# Mutations in a nanobody directed at NusA

The target was the probable transcription termination protein NusA from a Micrarchaeota archaeon, possibly a single domain of it.

Target sequence: MTSVISNEELQLINLLEDSTGAKALDVVNNDDGVIFVVTQGELGKAIGKQGVNIQKLKKQFGKPVEMIEFSPELEVFLKNLFKPVAVEEIDSKEENKIVHIKVDAENKGLAIGRNGSKIKKARLLLKRLFNVDDFKIL

Starting nanobody, numbered sequentially along the chain: QVQLVESGGGLVQPGGSLRLSCAASRSISNALVVGWYRQAPGKERESVASHYSGGIITYADSVKGRFTISRDNAKNTVYLQMNSLKPEDTAVYYCTTFKLGSPRPSWGQGTQVTVSS

Modelled complex:
């Protein structure tokens, strides 16, 4: 369980499980969309055959929905988080409290998201799961 | 933070069994996940089995049905029962734990498993 989880977040995690059978460890929900962090090995269930499950959730929420697979290894989690954008370099300092990544320049906008929507959610997840204080895409 | 020591590796014939143990220096009861990874020479390290808080257990497809992860919180020990071993299971096996809000998992130094006739 995350260090801070609201009743709304718990309800969303339960909704994912009820709808897909997939277990989630965390979720970030805001006006710009929802990211579910699913347990390792559960991503296929969360998305569903030919995307049927994720498409139903997108319609139900009326906003973007992403599923990302958890890994306790920060480097692997960062790569999962930003798919399909490739993470080219990871520079971490102060026991990963400061994490800067480099992505392909042509895809930097996708990694940041419209109005910073993706990077804002990424920062919340990285803080809660890995205690990252300062995250930047260079 | 937590020290992890693996044991139980060795040389075994194809079809054989081994039980790996991982002793933790501190309680593992509040870890988000405890698990086993392996790394064969020249390969990337891969997840083998994970035991999440709340009872969720996951396995790599290559070991499903043959390997069983378990843990004994009273003894601060994680186990991997490895049955029907194949040469492709040859690797160094590492125990891990991860607590929420940690910058990285804790890793053991590994135990060698060699499956050869």
């Amino acid at each position: 369980m995350t260090s801070v989880i609201s009743n709304e977040e718990l309800q969303l995690i339960n909704l994912l499980e009820d709808s897909t059978g997939a277990k989630a460890l965390d979720v970030v929900n805001n006006d710009d969309g929802v990211i579910f962090v699913v347990t390792q090995g559960e991503l296929g269930k969360a998305i569903g055959k030919q995307g049927v499950n994720i498409q139903k959730l997108k319609k139900q929420f009326g906003k973007p929905v992403e599923m990302i697979e958890f890994s306790p290894e920060l480097e692997v989690f960062l790569k999962n988080l930003f798919k399909p954008v490739a993470v080219e370099e990871i520079d971490s300092k102060e026991e990963n409290k400061i994490v800067h990544i480099k992505v392909d320049a042509e895809n930097k906008g996708l990694a940041i998201g419209r109005n910073g929507s993706k990077i804002k959610k990424a920062r919340l997840l990285l803080k809660r799961l890995f205690n990252v204080d300062d995250f930047k895409i260079l | 933070q937590v020290q992890l020591v693996e044991s139980g590796g060795g040389l075994v014939q194809p079809g054989g069994s081994l039980r790996l143990s991982c002793a933790a220096s501190r309680s593992i009861s509040n870890a988000l996940v405890v698990g086993w990874y392996r790394q064969a020479p020249g390969k990337e390290r891969e997840s083998v089995a994970s035991h999440y808080s709340g009872g969720i257990i996951t396995y790599a497809d290559s070991v499903k049905g043959r390997f069983t992860i378990s843990r004994d919180n009273a003894k601060n020990t994680v186990y991997l029962q490895m049955n029907s071993l194949k040469p492709e299971d040859t690797a160094v096996y590492y125990c891990t734990t991860f607590k929420l809000g940690s910058p990285r998992p804790s890793w053991g130094q590994g135990t060698q498993v060699t499956v050869s006739s």

All structures and binding outcomes here are a computer model's predictions, not measurements.

1. S102R, in the binder's CDR3, was predicted to impair binding severely relative to the starting design. The serine had only grazed target L129 and F130, and with arginine the model found no reliable pose. So light a contact offered little explanation, and the mutation was dropped.

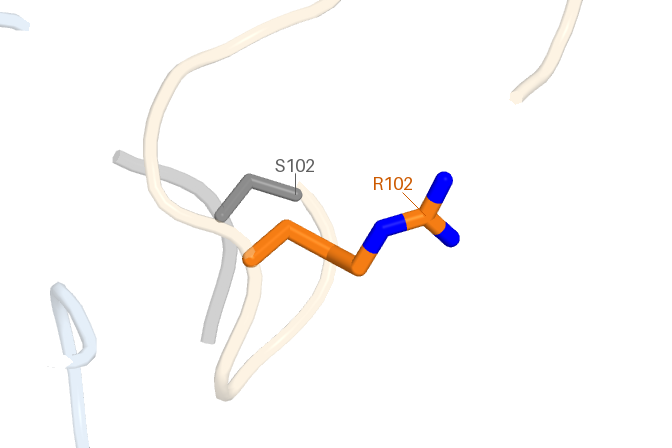
The site of S102R, with no target residue near enough to draw; close-ups show old side chains in gray, new ones in orange and target residues in blue. In every panel, a dashed line is a polar contact in that particular model; the description keeps to bonds found in a majority of the models.

2. L100R, also in CDR3, was expected to help and was carried forward. Leucine had packed against target T2 and L129. Arginine kept L129, lay against S3 and I5, hydrogen-bonded to the L25 backbone and formed a salt bridge with D26. Its long stem and charged tip probably suited this mixed nonpolar and acidic patch well enough to offset the like charge of target R128 nearby.

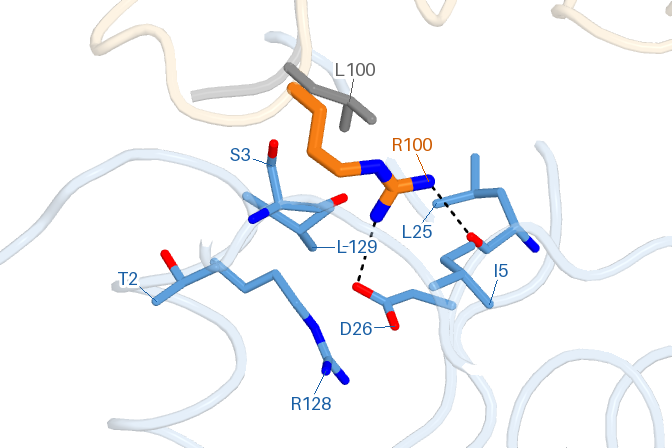
L100R with target T2, S3, I5, L25, D26, R128 and L129.

3. I56E+R100N, in CDR2 and CDR3, made binding far less likely, by the model, and was discarded. Binder I56 had rested on target K23, and R100 had reached D26, but the variant could not be placed with confidence. Asparagine is short and neutral, so it could not replace the salt bridge, although the glutamate may also have contributed.

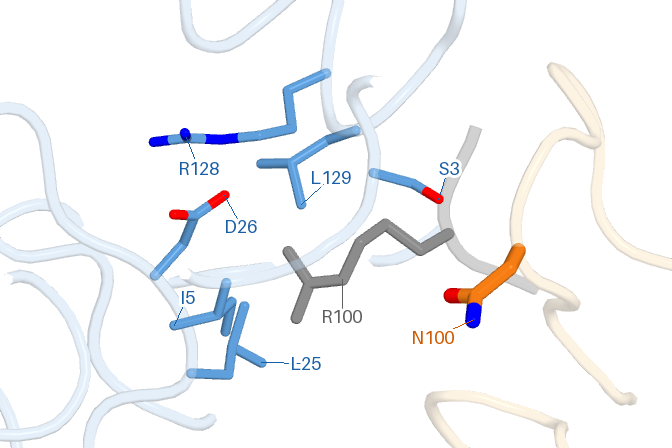
R100N laid onto the earlier design's pose, with target S3, I5, L25, D26, R128 and L129.

4. A31L, in CDR1, left predicted binding about the same. Neither side chain made steady contact with the target, so the added nonpolar bulk apparently had nothing to cover. Alanine was retained.

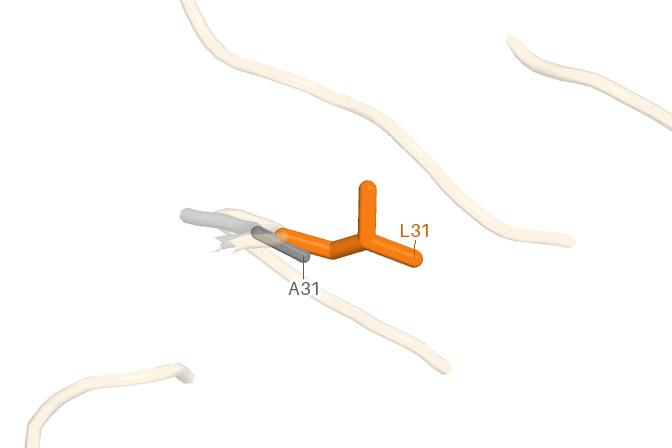
The site of A31L, with no target residue near enough to draw.

5. R100Y+G101R, both in CDR3, was expected to hurt greatly and was not kept. Tyrosine preserved the contact with target L129 and the hydrogen bond to the L25 backbone, but lost S3, I5 and the D26 salt bridge. Binder R101 kept glycine's backbone hydrogen bonds to target R128 and L129 and added packing on R128 and N131. The lost charge pair, or a new positive charge beside R128, could account for the decline.

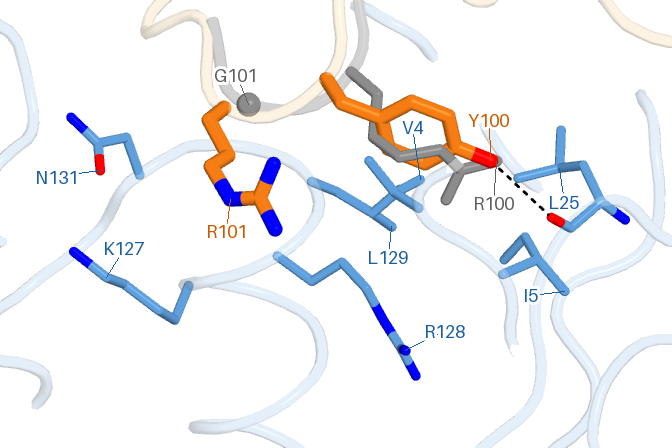
R100Y+G101R with target V4, I5, L25, K127, R128, L129 and N131.

6. Y52G+G101R, in CDR2 and CDR3, was expected to be a much weaker binder than the best design so far and was set aside. No dependable pose emerged. Binder Y52 had covered target L25, T39 and F70 and hydrogen-bonded to Q40, side-chain work that glycine cannot do. Glycine's flexibility at 101 may also have mattered for its backbone pairing, and the two effects were not separated.

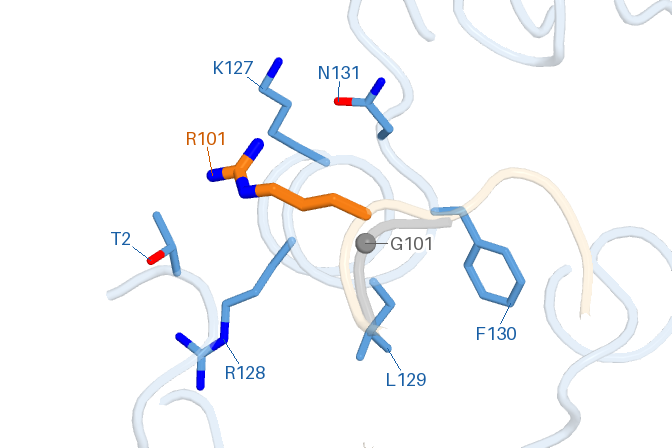
G101R with target T2, K127, R128, L129, F130 and N131.

7. S102R, now in the design carrying R100, was predicted to impair binding and was again dropped. Like serine, the arginine merely brushed target L129 and F130. Elsewhere, binder Y37 gained a hydrogen bond to target E73, while binder R104 lost its salt bridge with target E95. The cost may therefore have been indirect, through a shift in CDR3.

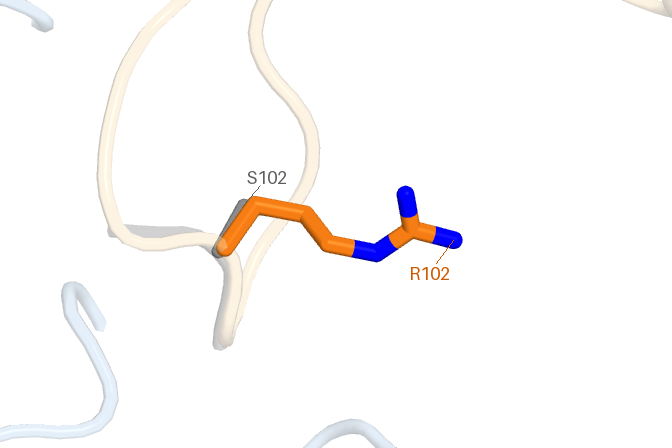
The site of S102R, with no target residue near enough to draw.

8. With Y52L+F98M, in CDR2 and CDR3, the model judged binding far less likely, and neither mutation was kept. Both original rings had lain against target F70, with binder F98 also contacting P72 and F130. The variant had no reliable pose. Leucine and methionine are nonpolar but lack the flat faces that probably fitted this patch, and leucine also lacks tyrosine's hydroxyl.

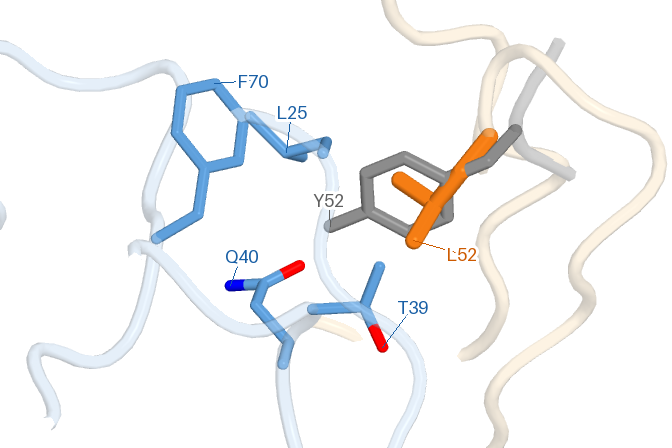
Y52L laid onto the earlier design's pose, with target L25, T39, Q40 and F70.

9. P105A, in CDR3, made essentially no difference to predicted binding. Proline had packed on target P72, which the smaller alanine only skimmed, suggesting that this contact contributed little. The best design so far was unchanged.

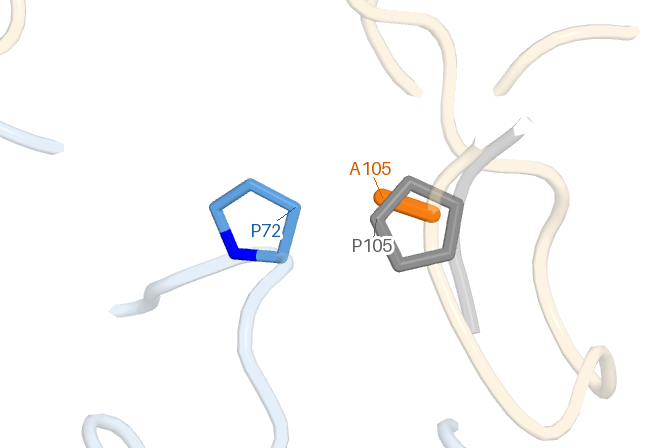
P105A with target P72.

10. F98Y+R100L, both in CDR3, was expected to hurt badly and was discarded. The model could not settle on a pose. Leucine removed the charge that had paired with target D26, while tyrosine added a hydroxyl to the ring facing target F70, P72 and F130. A polar group may be costly in that nonpolar setting, but it was not tested alone.

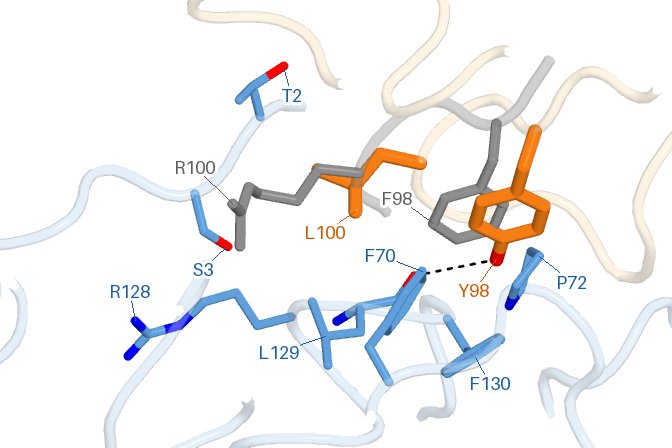
F98Y+R100L with target T2, S3, F70, P72, R128, L129 and F130.

11. L32H, in CDR1, was predicted to impair binding sharply, so leucine stayed. It had packed against target L25 and F70, whereas the histidine variant could not be positioned reliably. As the only mutation, it suggested that this hydrophobic surface poorly accommodates a rigid, polar ring.

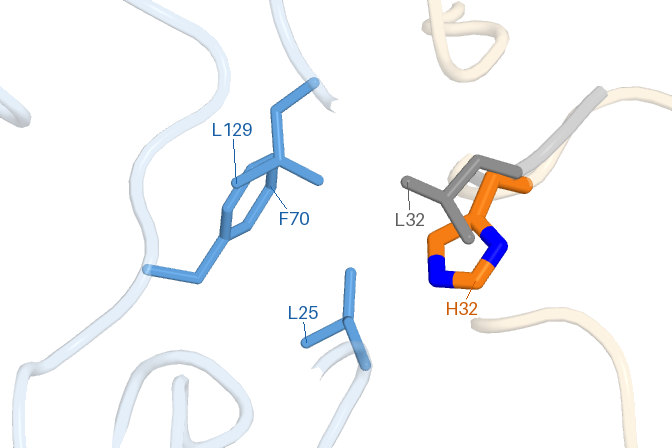
L32H with target L25, F70 and L129.

12. T58N+R100L, in CDR2 and CDR3, was expected to be a weaker binder and was not adopted. Threonine had scarcely met target T39 and Q40; asparagine hydrogen-bonded to the Q40 backbone, and binder Y37 gained a hydrogen bond to target E73. Leucine, however, retained only L129 among arginine's target partners. In light of step 2, the new bonds probably failed to make up for losing R100.

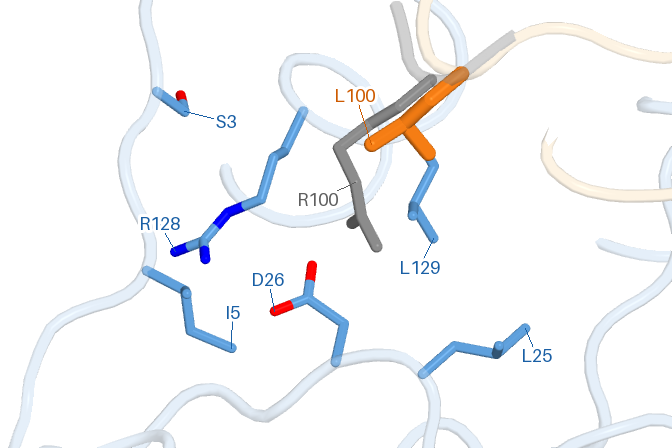
R100L with target S3, I5, L25, D26, R128 and L129.

13. V33L+I56F, in CDR1 and CDR2, was predicted to improve binding and became the best design so far. Valine had sat at the fringe of target F70 and P72, while the longer leucine packed on P72. Phenylalanine kept isoleucine's contact with target K23 and extended to T39. Both larger side chains plausibly filled space at the interface, though neither could be credited individually.

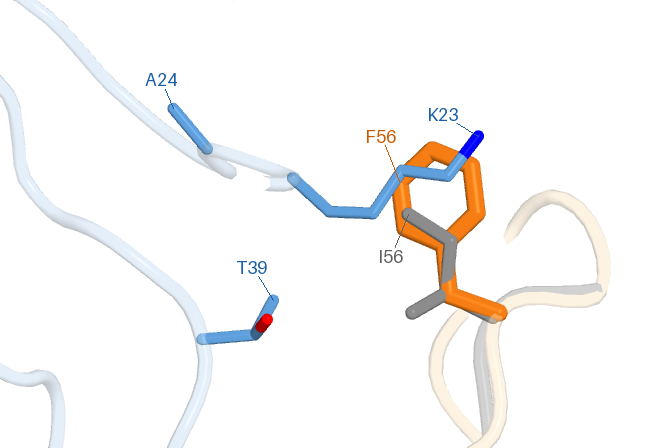
I56F with target K23, A24 and T39.

14. F98L+R104K, both in CDR3, was far less likely to bind, by the model, and was dropped. Binder F98 had spanned target F70, P72 and F130, and binder R104 had paired with target E95. No trustworthy pose remained. Each mutation preserved broad chemical character but changed shape, suggesting that the aromatic ring, arginine's forked tip or both mattered.

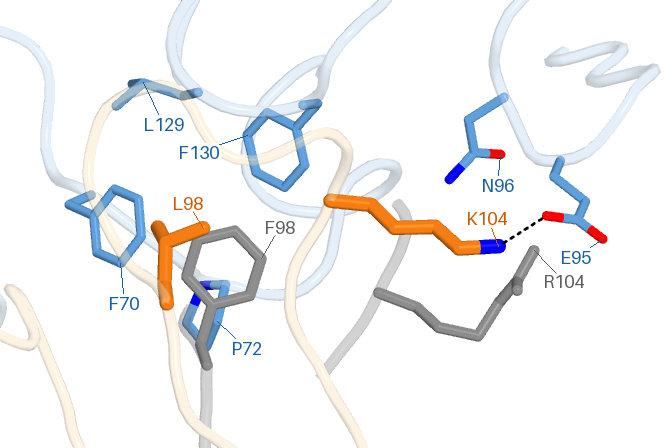
F98L+R104K with target F70, P72, E95, N96, L129 and F130.

15. F56L+S102N, in CDR2 and CDR3, was expected to hurt considerably and was not retained. Leucine still packed on target K23 and T39 and also reached E42, while asparagine, like serine, stayed at the margin of target L129 and F130. These contacts did not explain the loss.

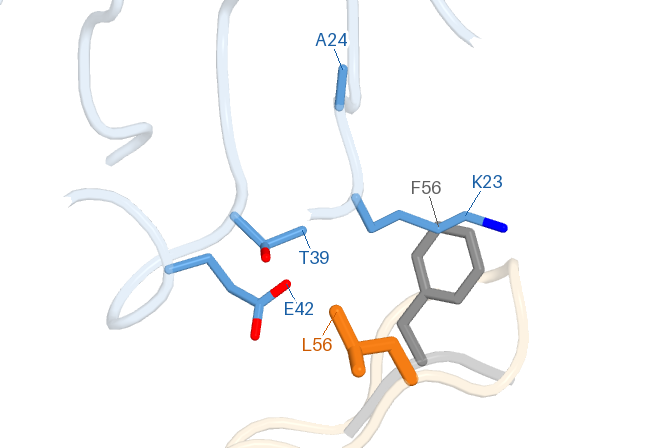
F56L with target K23, A24, T39 and E42.

16. P103F+P105A, both in CDR3, was expected to be a stronger binder and was carried forward. Binder P103 had contacted target N96. Phenylalanine instead nestled among target L74, S92, K93, E94, K97, V99 and V132, and its backbone hydrogen-bonded to that of F130. Binder A105 still packed on target P72. Binder R104 exchanged target E95 for a salt bridge with E75 and a hydrogen bond to S92, while binder L32 lost target F70. Since P105A alone had been neutral in step 9, the gain probably came from burying the new ring and the accompanying loop rearrangement.

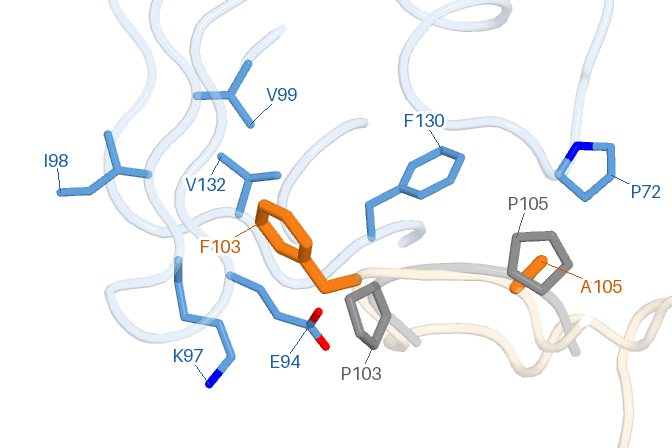
P103F+P105A with target P72, E94, K97, I98, V99, F130 and V132.

17. F56L+F98P, in CDR2 and CDR3, was predicted to impair binding greatly and was discarded. Leucine kept target K23 and T39 but lost E42, which F56 had by then reached. Proline kept target P72 but lost F70 and F130. Binder L32 and L33 took up contact with F70, L33 leaving P72, and binder Y37 packed on target Q40, while binder R45 lost its salt bridge with target E73. This repacking apparently could not replace the two rings.

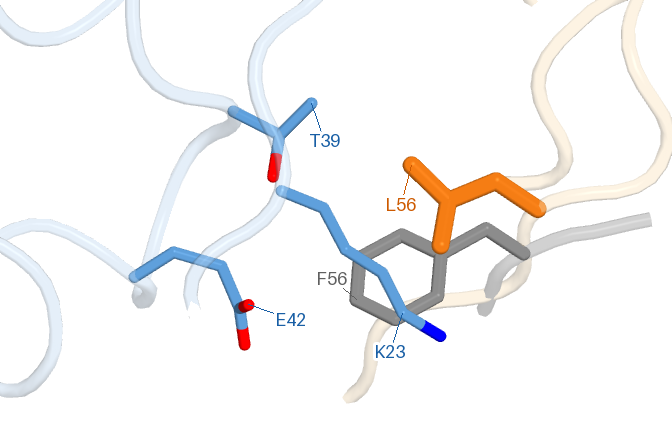
F56L with target K23, T39 and E42.

18. R100Y+F103S, both in CDR3, was expected to be a far weaker binder and was not kept. Tyrosine again held target L25 and L129 but gave up S3, I5 and D26. Serine left the site that phenylalanine had filled and contacted target E95 and N96, while binder R104 lost its bonds to target E75 and S92. Both anchors of the loop were probably weakened, in unknown proportions.

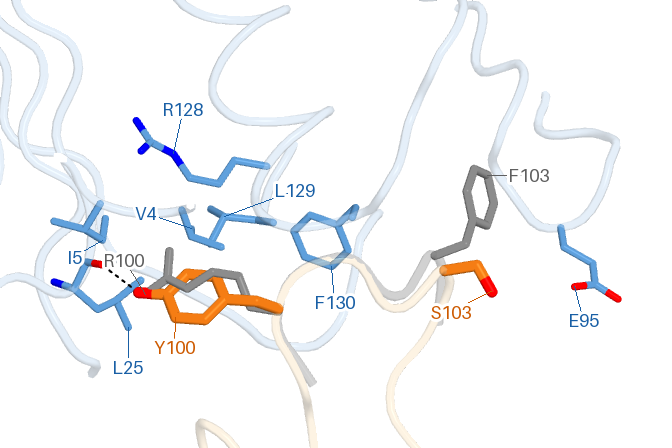
R100Y+F103S with target V4, I5, L25, E95, R128, L129 and F130.

The best design overall came from step 16 and carried V33L+I56F+L100R+P103F+P105A. It had a confidently modelled interface and was expected to be a far stronger binder than the starting nanobody.

Final sequence: QVQLVESGGGLVQPGGSLRLSCAASRSISNALLVGWYRQAPGKERESVASHYSGGFITYADSVKGRFTISRDNAKNTVYLQMNSLKPEDTAVYYCTTFKRGSFRASWGQGTQVTVSS

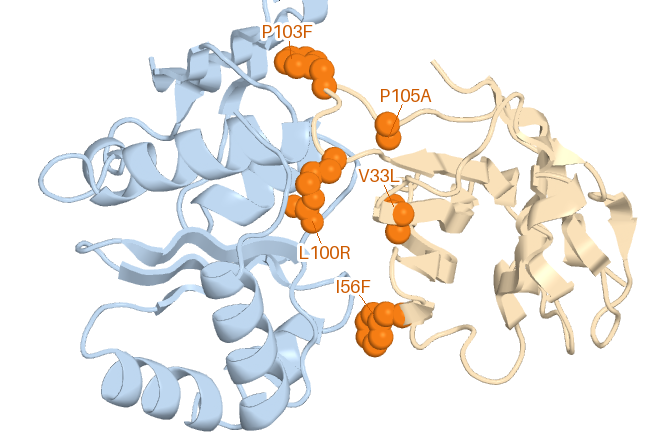
The final complex, with the target in pale blue, the binder in pale orange and side chains that differ from the start as orange spheres.

Against this target, the predictions favored a CDR3 anchored by both charge and shape. Binder position 100 did best with arginine, long enough to pack on target S3, I5 and L129 and pair with D26. Position 103 favored phenylalanine among target L74, V99 and V132. Between them, G101 paired with the backbone of the target helix at R128 and L129, and serine sufficed at 102.

The modelled interface also rested on nonpolar cover for target L25, F70 and P72, supplied by binder L32, L33, Y52 and F98, with F56 over target K23 and T39. Binder R45 and R104 met the acidic target residues E73 and E75, while binder Y37, S50 and Y52 hydrogen-bonded to target Q40. Binder positions 31 and 105 tolerated the mutations tried.

The predictions argued most directly against histidine at binder position 32, arginine at 102 and leucine in place of R100. They also disfavored other replacements of R100, arginine at 101 and changes to the aromatic residues at 52, 56, 98 and 103, although those losses all arose in paired mutations.